The target is the DUF6673 domain-containing protein from Ethanoligenens harbinense.

Target sequence: MEINGVTLDLDLDDMDKAEQVQKVIEGMQSKIEQVKETDDYVTGGRKVCRIVNDCFNQIFGTGTSEKIFEGMKLTPHIDAFVALGDAIKEQKEQQNAHMQSVCHKYSPNRTERRARKK

Starting nanobody, numbered sequentially along the chain: QVQLVETGGGLVQTGGSLRLSCKASGRTLFYGVRGWFRQAPGKERDFVAKINTHRGSTTYADSVKGRFTISRDNASNMVYLLMNNLKPEDTAVYYCAAGHVLELFGSDPDAYDYWGQGTQVTVSS

In silico complex, binder last:
């Protein structure tokens, strides 16, 4: 995937990467709850940007957020985070479609149909 | 502090269409995940659809894919649910909900902090 001209390698067919992504997303829940308690726009916006930075750095490596983002601009951070969620969803949908195609090709009734023909 | 108001519910015959509207007001900047849920009598709230208002990405429940369309108008802070080819099984109270922009995969009601009062949709045979 690509964000702001930066190529990011997201391959959820790799179980090590998939596990890493899952742990990062699960670890965000407490941080998200803390941000919801913040009423101040600037403080809240800065916390959102930091959470997004940490997420990209944990998934794609230290220094990634500095390549993608200019400072603490809120809208670019939100857009990039949503794009990451979309990329994760797209890969899971592609894997599911592939597995359904494989299962259709090798029907569970294949052995019964062969027995009937013979 | 987000307030949500649903409109557009009503009675419609099987095969008909309705468009639900959800107006958001208040501090909506960080609450850019919008969802529609529905609750039939005696059942729990079920996910229908969601949209991220920043990128416009959408997710639908399998039971409504191809029939329902969620959309947005950011200038008016509106989210819509266009429901086509309605079936008696679609009869429910429909709720608009708002979730935090960092809630990526919420089809669970617990991912949504703000809820409208609901609008009744009744699909007659």
């Amino acid at each position: 995937m690509e964000i702001n001209g930066v190529t990011l390698d997201l391959d959820l067919d790799d179980m090590d990467k998939a596990e890493q992504v899952q742990k990062v997303i699960e670890g965000m829940q407490s941080k998200i709850e803390q941000v919801k308690e913040t009423d101040d726009y600037v403080t809240g916006g800065r916390k959102v940007c930091r959470i997004v930075n940490d997420c990209f750095n944990q998934i794609f490596g230290t220094g990634t957020s500095e390549k993608i983002f200019e400072g603490m601009k809120l809208t670019p951070h939100i857009d990039a985070f949503v794009a990451l969620g979309d990329a994760i969803k797209e890969q899971k949908e592609q894997q599911n479609a592939h597995m359904q195609s494989v299962c259709h090709k090798y029907s569970p009734n294949r052995t019964e149909r062969r027995a009937r023909k013979k | 502090q987000v307030q949500l108001v649903e409109t557009g519910g009503g009675l419609v015959q099987t095969g008909g269409s309705l468009r639900l509207s959800c107006k958001a007001s208040g501090r909506t900047l960080f609450y850019g995940v919008r969802g529609w849920f529905r609750q039939a009598p005696g059942k729990e709230r079920d996910f229908v659809a969601k949209i991220n208002t920043h990128r416009g990405s959408t997710t639908y429940a399998d039971s409504v894919k191809g029939r329902f369309t969620i959309s947005r108008d950011n200038a008016s802070n509106m989210v819509y649910l266009l429901m086509n080819n309605l079936k008696p099984e679609d009869t429910a109270v429909y709720y608009c909900a708002a979730g935090h922009v960092l809630e990526l995969f919420g089809s669970d009601p617990d991912a949504y902090d703000y809820w409208g009062q609901g609008t009744q949709v009744t699909v007659s045979s």

All structures and binding outcomes here are computed predictions, not measurements.

## Mutant 1: position 55

The mutant with R to Y at binder position 55 is predicted to bind more weakly than the incumbent, the starting design. In CDR2, R55 forms a salt bridge with target D86. Tyrosine keeps a contact with target V82 and hydrogen-bonds to the backbone of D79, which apparently does not repay the lost charge pair.

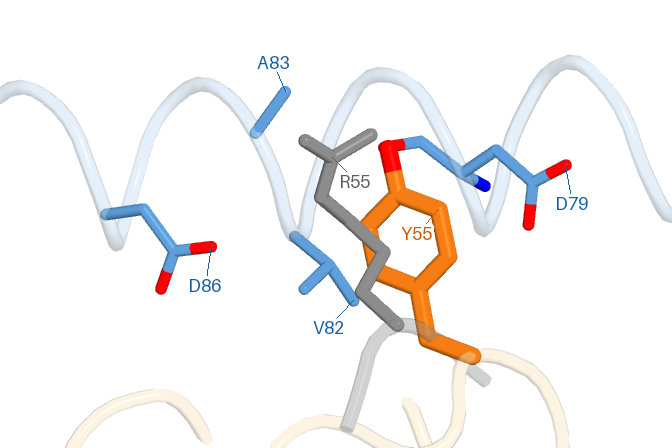
R to Y at position 55, old side chain gray and new orange, with target D79, V82, A83 and D86 in blue. These views use one predicted model apiece and draw its polar contacts as dashes; the text counts only contacts that most of the models share.

## Mutant 2: positions 30 and 100

Modelled binding after F to G at position 30 and H to F at position 100 is weaker. In CDR1, F30 lies against target Y41, G44, G45, V48 and L74, and glycine gives all of that up. In CDR3, F100 adds target I32 and V35 to its K36 contact. Losing the CDR1 ring probably outweighs that gain, though neither edit is isolated.

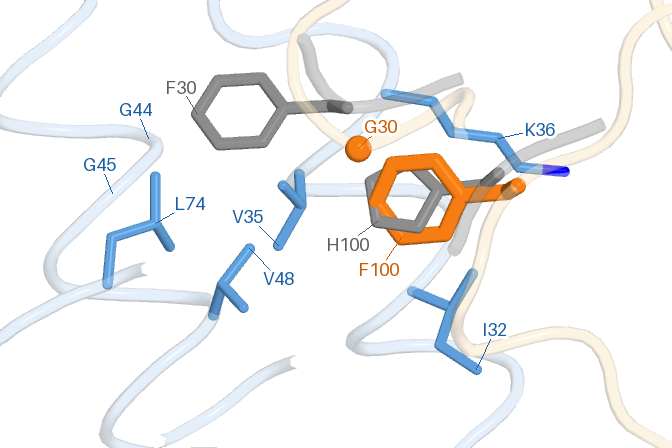
F to G at position 30 and H to F at position 100, with target I32, K36, G44 and V48.

## Mutant 3: positions 52 and 107

With N to I at position 52 and S to D at position 107, predicted binding outperforms the incumbent. In CDR2, I52 keeps the contact with target V82, now matching one hydrophobic side chain to another. CDR3 position 107, previously unengaged, gains a salt bridge to target K89, and binder R55 gains one to target D79. Either edit could be responsible, and both carry forward.

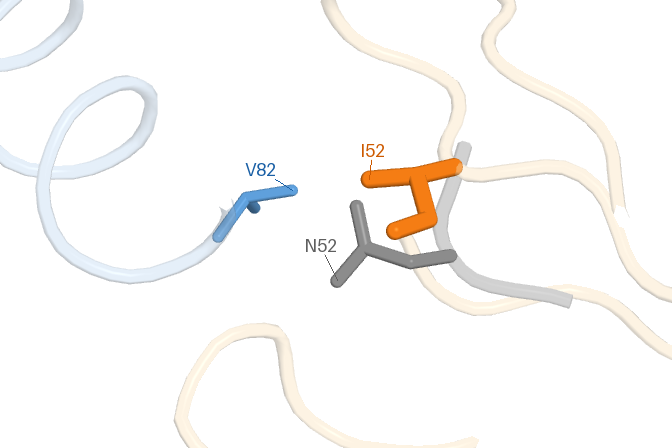
N to I at position 52, with target V82.

## Mutant 4: positions 33 and 103

There is reason to expect that V to I at position 33 with E to D at position 103 weakens binding. CDR1 position 33 has no lasting target contact either way. In CDR3, D103 retains the salt bridge to target K36 and escapes the like charge of E33, so the contacts leave the loss unexplained.

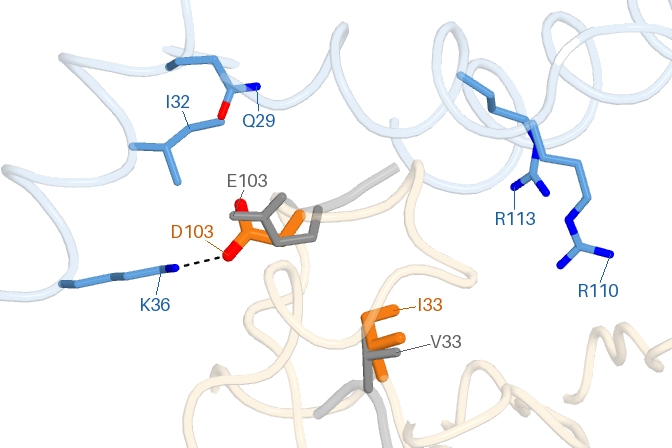
V to I at position 33 and E to D at position 103, with target Q29, I32, K36 and R113.

## Mutant 5: positions 103 and 106

Combining E to D at position 103 with G to L at position 106 weakens computed binding. Binder D103 again pairs with target K36, while L106 in CDR3 finds no stable partner. The nanobody shifts on the target, but no particular contact accounts for the decline.

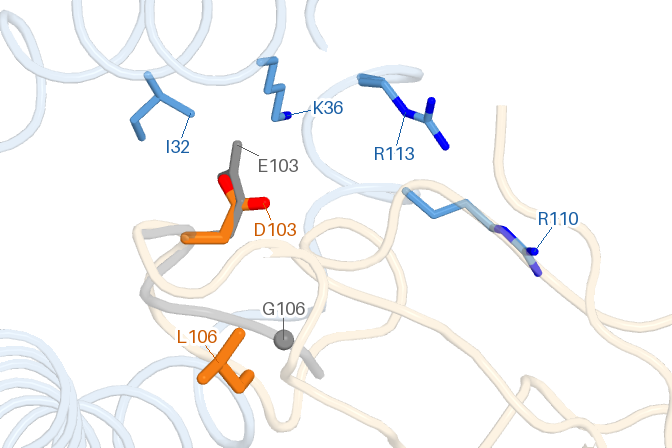
E to D at position 103 and G to L at position 106, with target I32, K36, R110 and R113.

## Mutant 6: position 54

With H to R at position 54, the predicted interaction loses much strength against the incumbent. In CDR2, H54 touches target I78 and hydrogen-bonds to D79. The longer arginine bonds to target Y41 instead, the pose moves, and binder V101 also leaves target I78. In this background, accommodating arginine seems to cost the packing around that isoleucine.

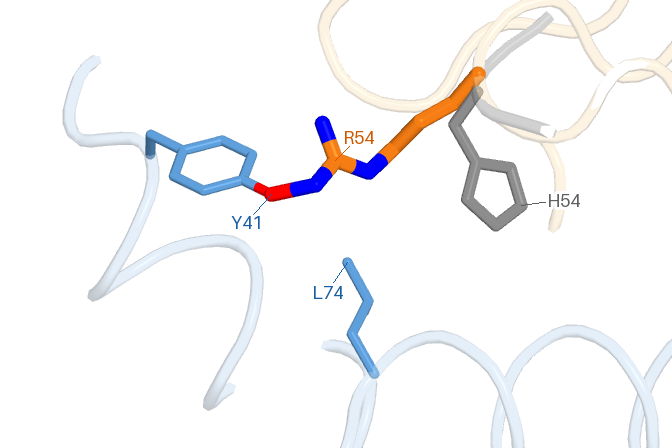
H to R at position 54, with target Y41 and L74 and the old binder overlaid on the new pose.

## Mutant 7: positions 102 and 105

The mutant with L to H at position 102 and F to Y at position 105 is expected to bind far more weakly. In the incumbent's CDR3, L102 nestles among target I32, V48, I51 and F81, and F105 meets target I88. Both edits bring polar groups to hydrophobic surfaces, a plausible penalty. The mutant cannot be placed reliably, so its contacts are unknown.

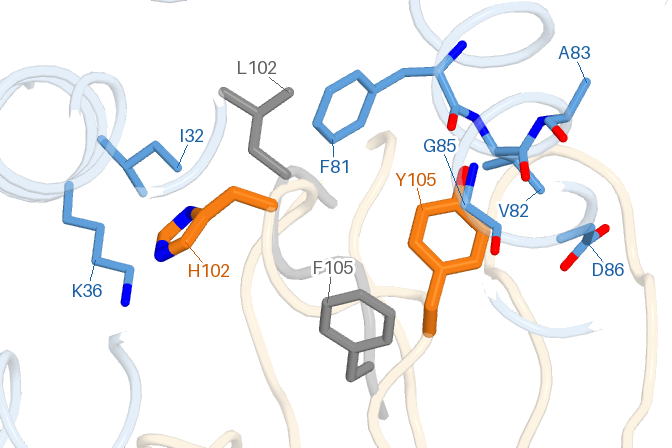
L to H at position 102 and F to Y at position 105, overlaid on the earlier pose, with target I32, F81 and G85.

## Mutant 8: positions 27 and 29

Predicted binding after R to T at position 27 and L to F at position 29 is much weaker. In CDR1, position 27 lets go of target D39, and position 29 moves from target Y41 to K36. As the binder shifts, its F30 leaves target G45, V48 and L74 for D39, D40 and Y41, probably a poorer, more polar setting for the ring.

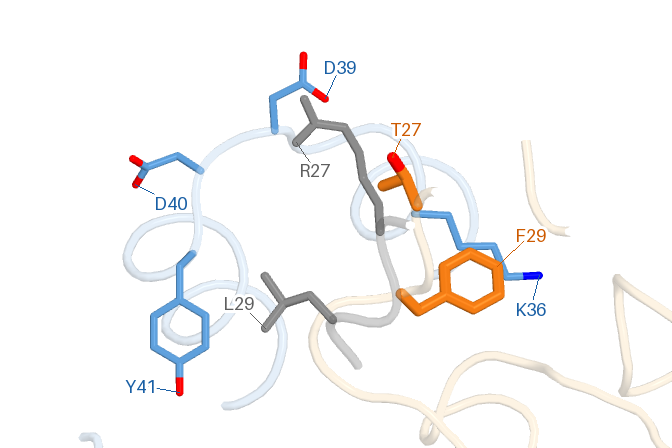
R to T at position 27 and L to F at position 29, with target K36, D39, D40 and Y41.

## Mutant 9: positions 54 and 100

With H to R at position 54 and H to Y at position 100, modelled binding falls far short of the incumbent. Binder Y100 keeps the contact with target K36, while R54 again trades target I78 and D79 for Y41. The pose changes, and binder F30 loses target G45 and V48. Arginine alone already causes a large drop in this background, so tyrosine's effect is unclear.

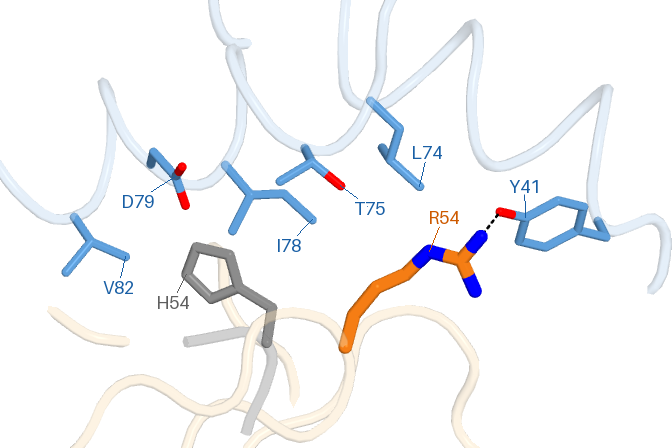
H to R at position 54, with target Y41, L74, I78 and D79.

## Mutant 10: position 33

On its own, V to I at position 33 is expected to weaken binding. Neither side chain holds a contact with the target. Binder R55 loses its salt bridge to target D79 while binder F30 gains target Y41, suggesting an indirect cost of the extra bulk.

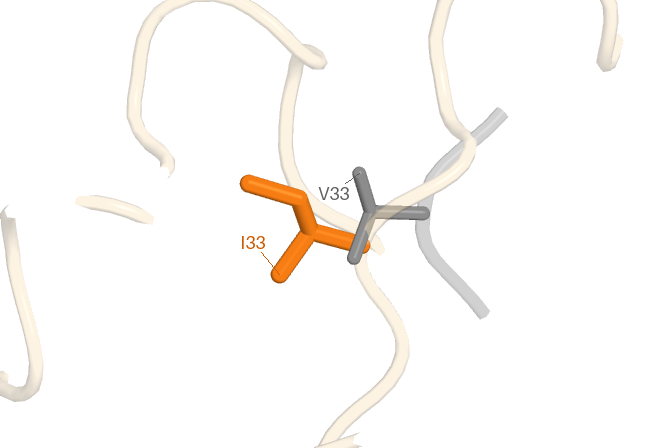
V to I at position 33, with no target residue near enough to draw.

## Mutant 11: position 103

Changing E to S at position 103 leaves predicted binding about as it is. Serine only grazes target K36, giving up the salt bridge but also the repulsion from target E33. The two effects may cancel, and the incumbent stays.

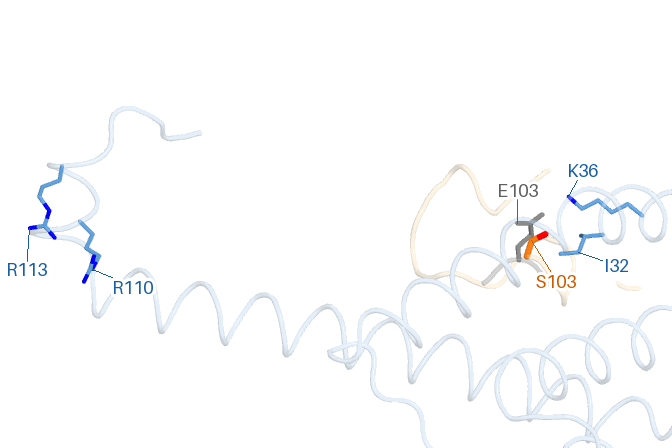
E to S at position 103, with target I32, K36, R110 and R113.

## Mutant 12: positions 33 and 106

With V to I at position 33 and G to L at position 106, the computed interaction gains strength over the incumbent. Both positions were unengaged; now L106 rests on target V82 and I33 brushes it. Binder F30 adds target V35 and Y41, and binder Y31 hydrogen-bonds to target K36.

I33 loses alone and L106 loses alongside D103, so the two may need each other to close around target V82. Both carry forward.

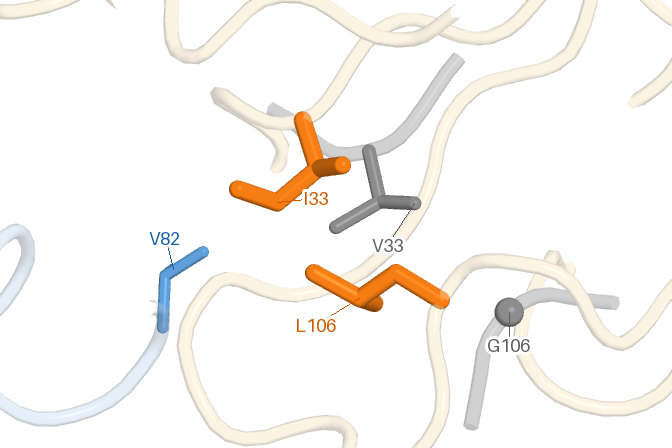
V to I at position 33 and G to L at position 106, with target V82.

## Mutant 13: positions 105 and 113

The mutant with F to G at position 105 and D to P at position 113 is predicted to bind far more weakly. CDR3 loses both the packing of F105 against target I25, I88 and K89 and the salt bridge from D113 to target K36. Neither replacement engages, and the binder moves. Glycine and proline may also distort the loop.

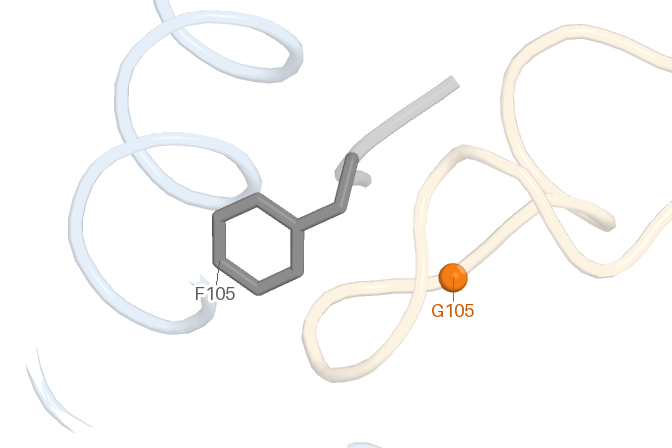
F to G at position 105, with the old binder overlaid on the new pose and no target residue near enough to draw.

## Mutant 14: positions 104 and 105

Computed binding after L to K at position 104 and F to E at position 105 is far weaker. These CDR3 residues had covered target I25, F81, I88 and K89. Their charged replacements hold none of these, and the pose shifts, consistent with the cost of pulling charges out of water onto a largely hydrophobic patch.

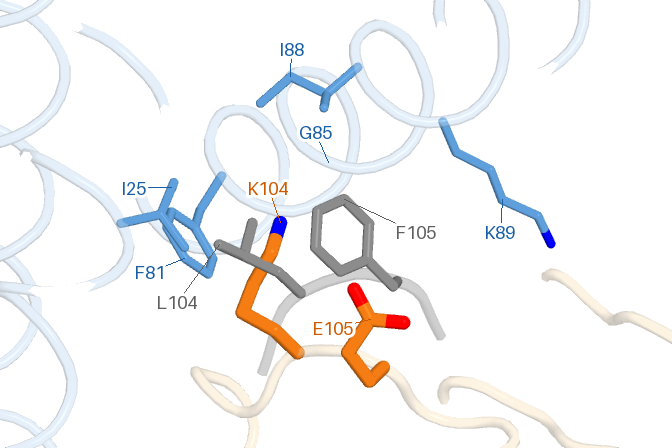
L to K at position 104 and F to E at position 105, with target I25, F81, I88 and K89.

## Mutant 15: position 54

With H to R at position 54, now alongside I33 and L106, predicted binding surpasses the incumbent. Here H54 touches target I78 but has no hydrogen bond to D79 to lose. Arginine hydrogen-bonds to target Y41 and T75 and lies against L74 without displacing the binder. The contrast with mutant 6 suggests that the intervening edits let it fit. R54 carries forward.

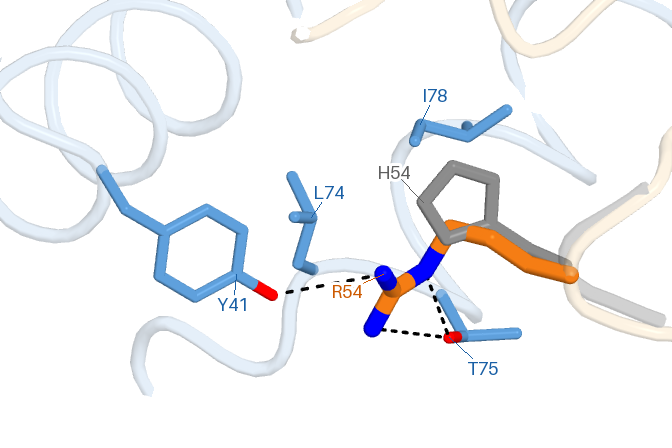
H to R at position 54, with target Y41, L74, T75 and I78.

## Mutant 16: positions 29 and 105

There is reason to expect that L to F at position 29 with F to M at position 105 makes binding much weaker. Binder F29 still meets target Y41, but M105 keeps none of the ring's contacts with target I25, I88, K89 and C103. That loss is the likelier cause, although F29 may contribute.

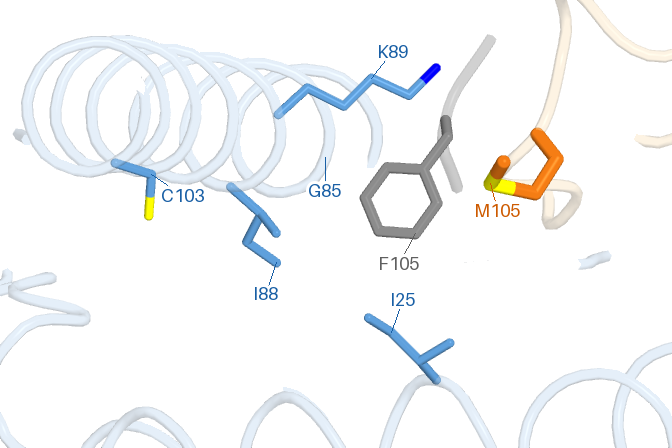
F to M at position 105, with target I25, I88, K89 and C103.

## Mutant 17: positions 55 and 105

Pairing R to F at position 55 with F to V at position 105 greatly weakens modelled binding. Binder F55 touches target T75, I78 and D79 but cannot keep the salt bridge to D79. V105 appears too short to reach the hydrophobic patch, and binder R54 loses target L74 and T75. Both edits may share the cost.

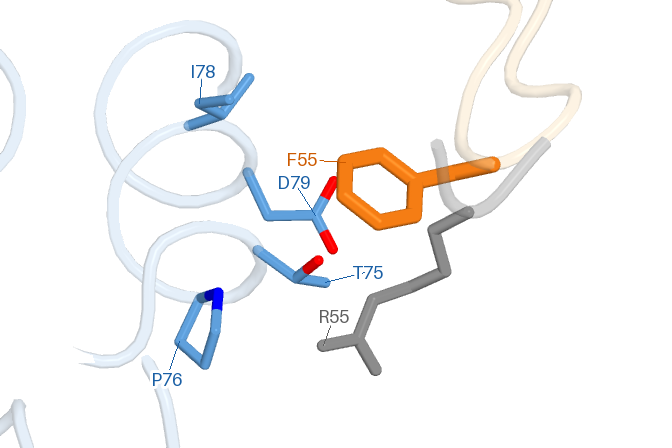
R to F at position 55, with target T75, P76, I78 and D79.

## Mutant 18: positions 27 and 110

With R to K at position 27 and D to E at position 110, the predicted interaction roughly keeps the incumbent's strength. Binder K27 preserves the salt bridge to target D39. In CDR3, E110 stays against target R110 and adds a hydrogen bond through its own backbone. Conserved charges probably explain the tie, and neither edit is kept.

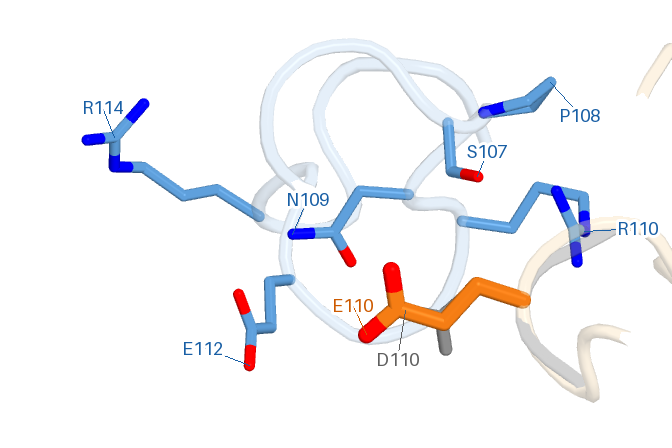
D to E at binder position 110, with target N109, R110, E112 and R114.

## What the target wants

The best design is mutant 15, predicted to bind far more strongly than the start. It carries I33, I52, R54, L106 and D107.

Final sequence: QVQLVETGGGLVQTGGSLRLSCKASGRTLFYGIRGWFRQAPGKERDFVAKIITRRGSTTYADSVKGRFTISRDNASNMVYLLMNNLKPEDTAVYYCAAGHVLELFLDDPDAYDYWGQGTQVTVSS

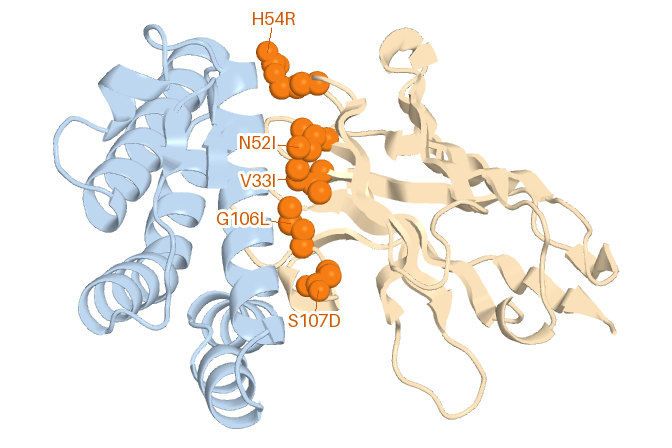
The final complex, target pale blue and binder pale orange, with side chains that differ from the start as orange spheres.

The predictions favor a hydrophobic stretch of CDR3 against the target's helices: L102 among target I32, V48, I51 and F81, L104 on target I25 and F81, and F105 on target I25, I88, K89 and C103. Every mutant replacing F105 fares far worse, though each carries a second edit. In CDR1, they favor an aromatic F30 over target G44, G45 and V48. Target V82 suits aliphatic partners at binder positions 52 and 106, supported by I33.

Around this core, the favored design offers complementary charges: binder R27 to target D39, K50 to D86, R55 to D79, D107 to K89 and D113 to K36. Binder position 103 tolerates serine where tried, and positions 27 and 110 accept a pair of like-charged replacements.

The predictions argue against shrinking the hydrophobic anchors or making them polar, removing the positive charge at position 55, and drawing F30 away from target V48. They favor R54 only once I33 and L106 are present, so those three are best transferred together.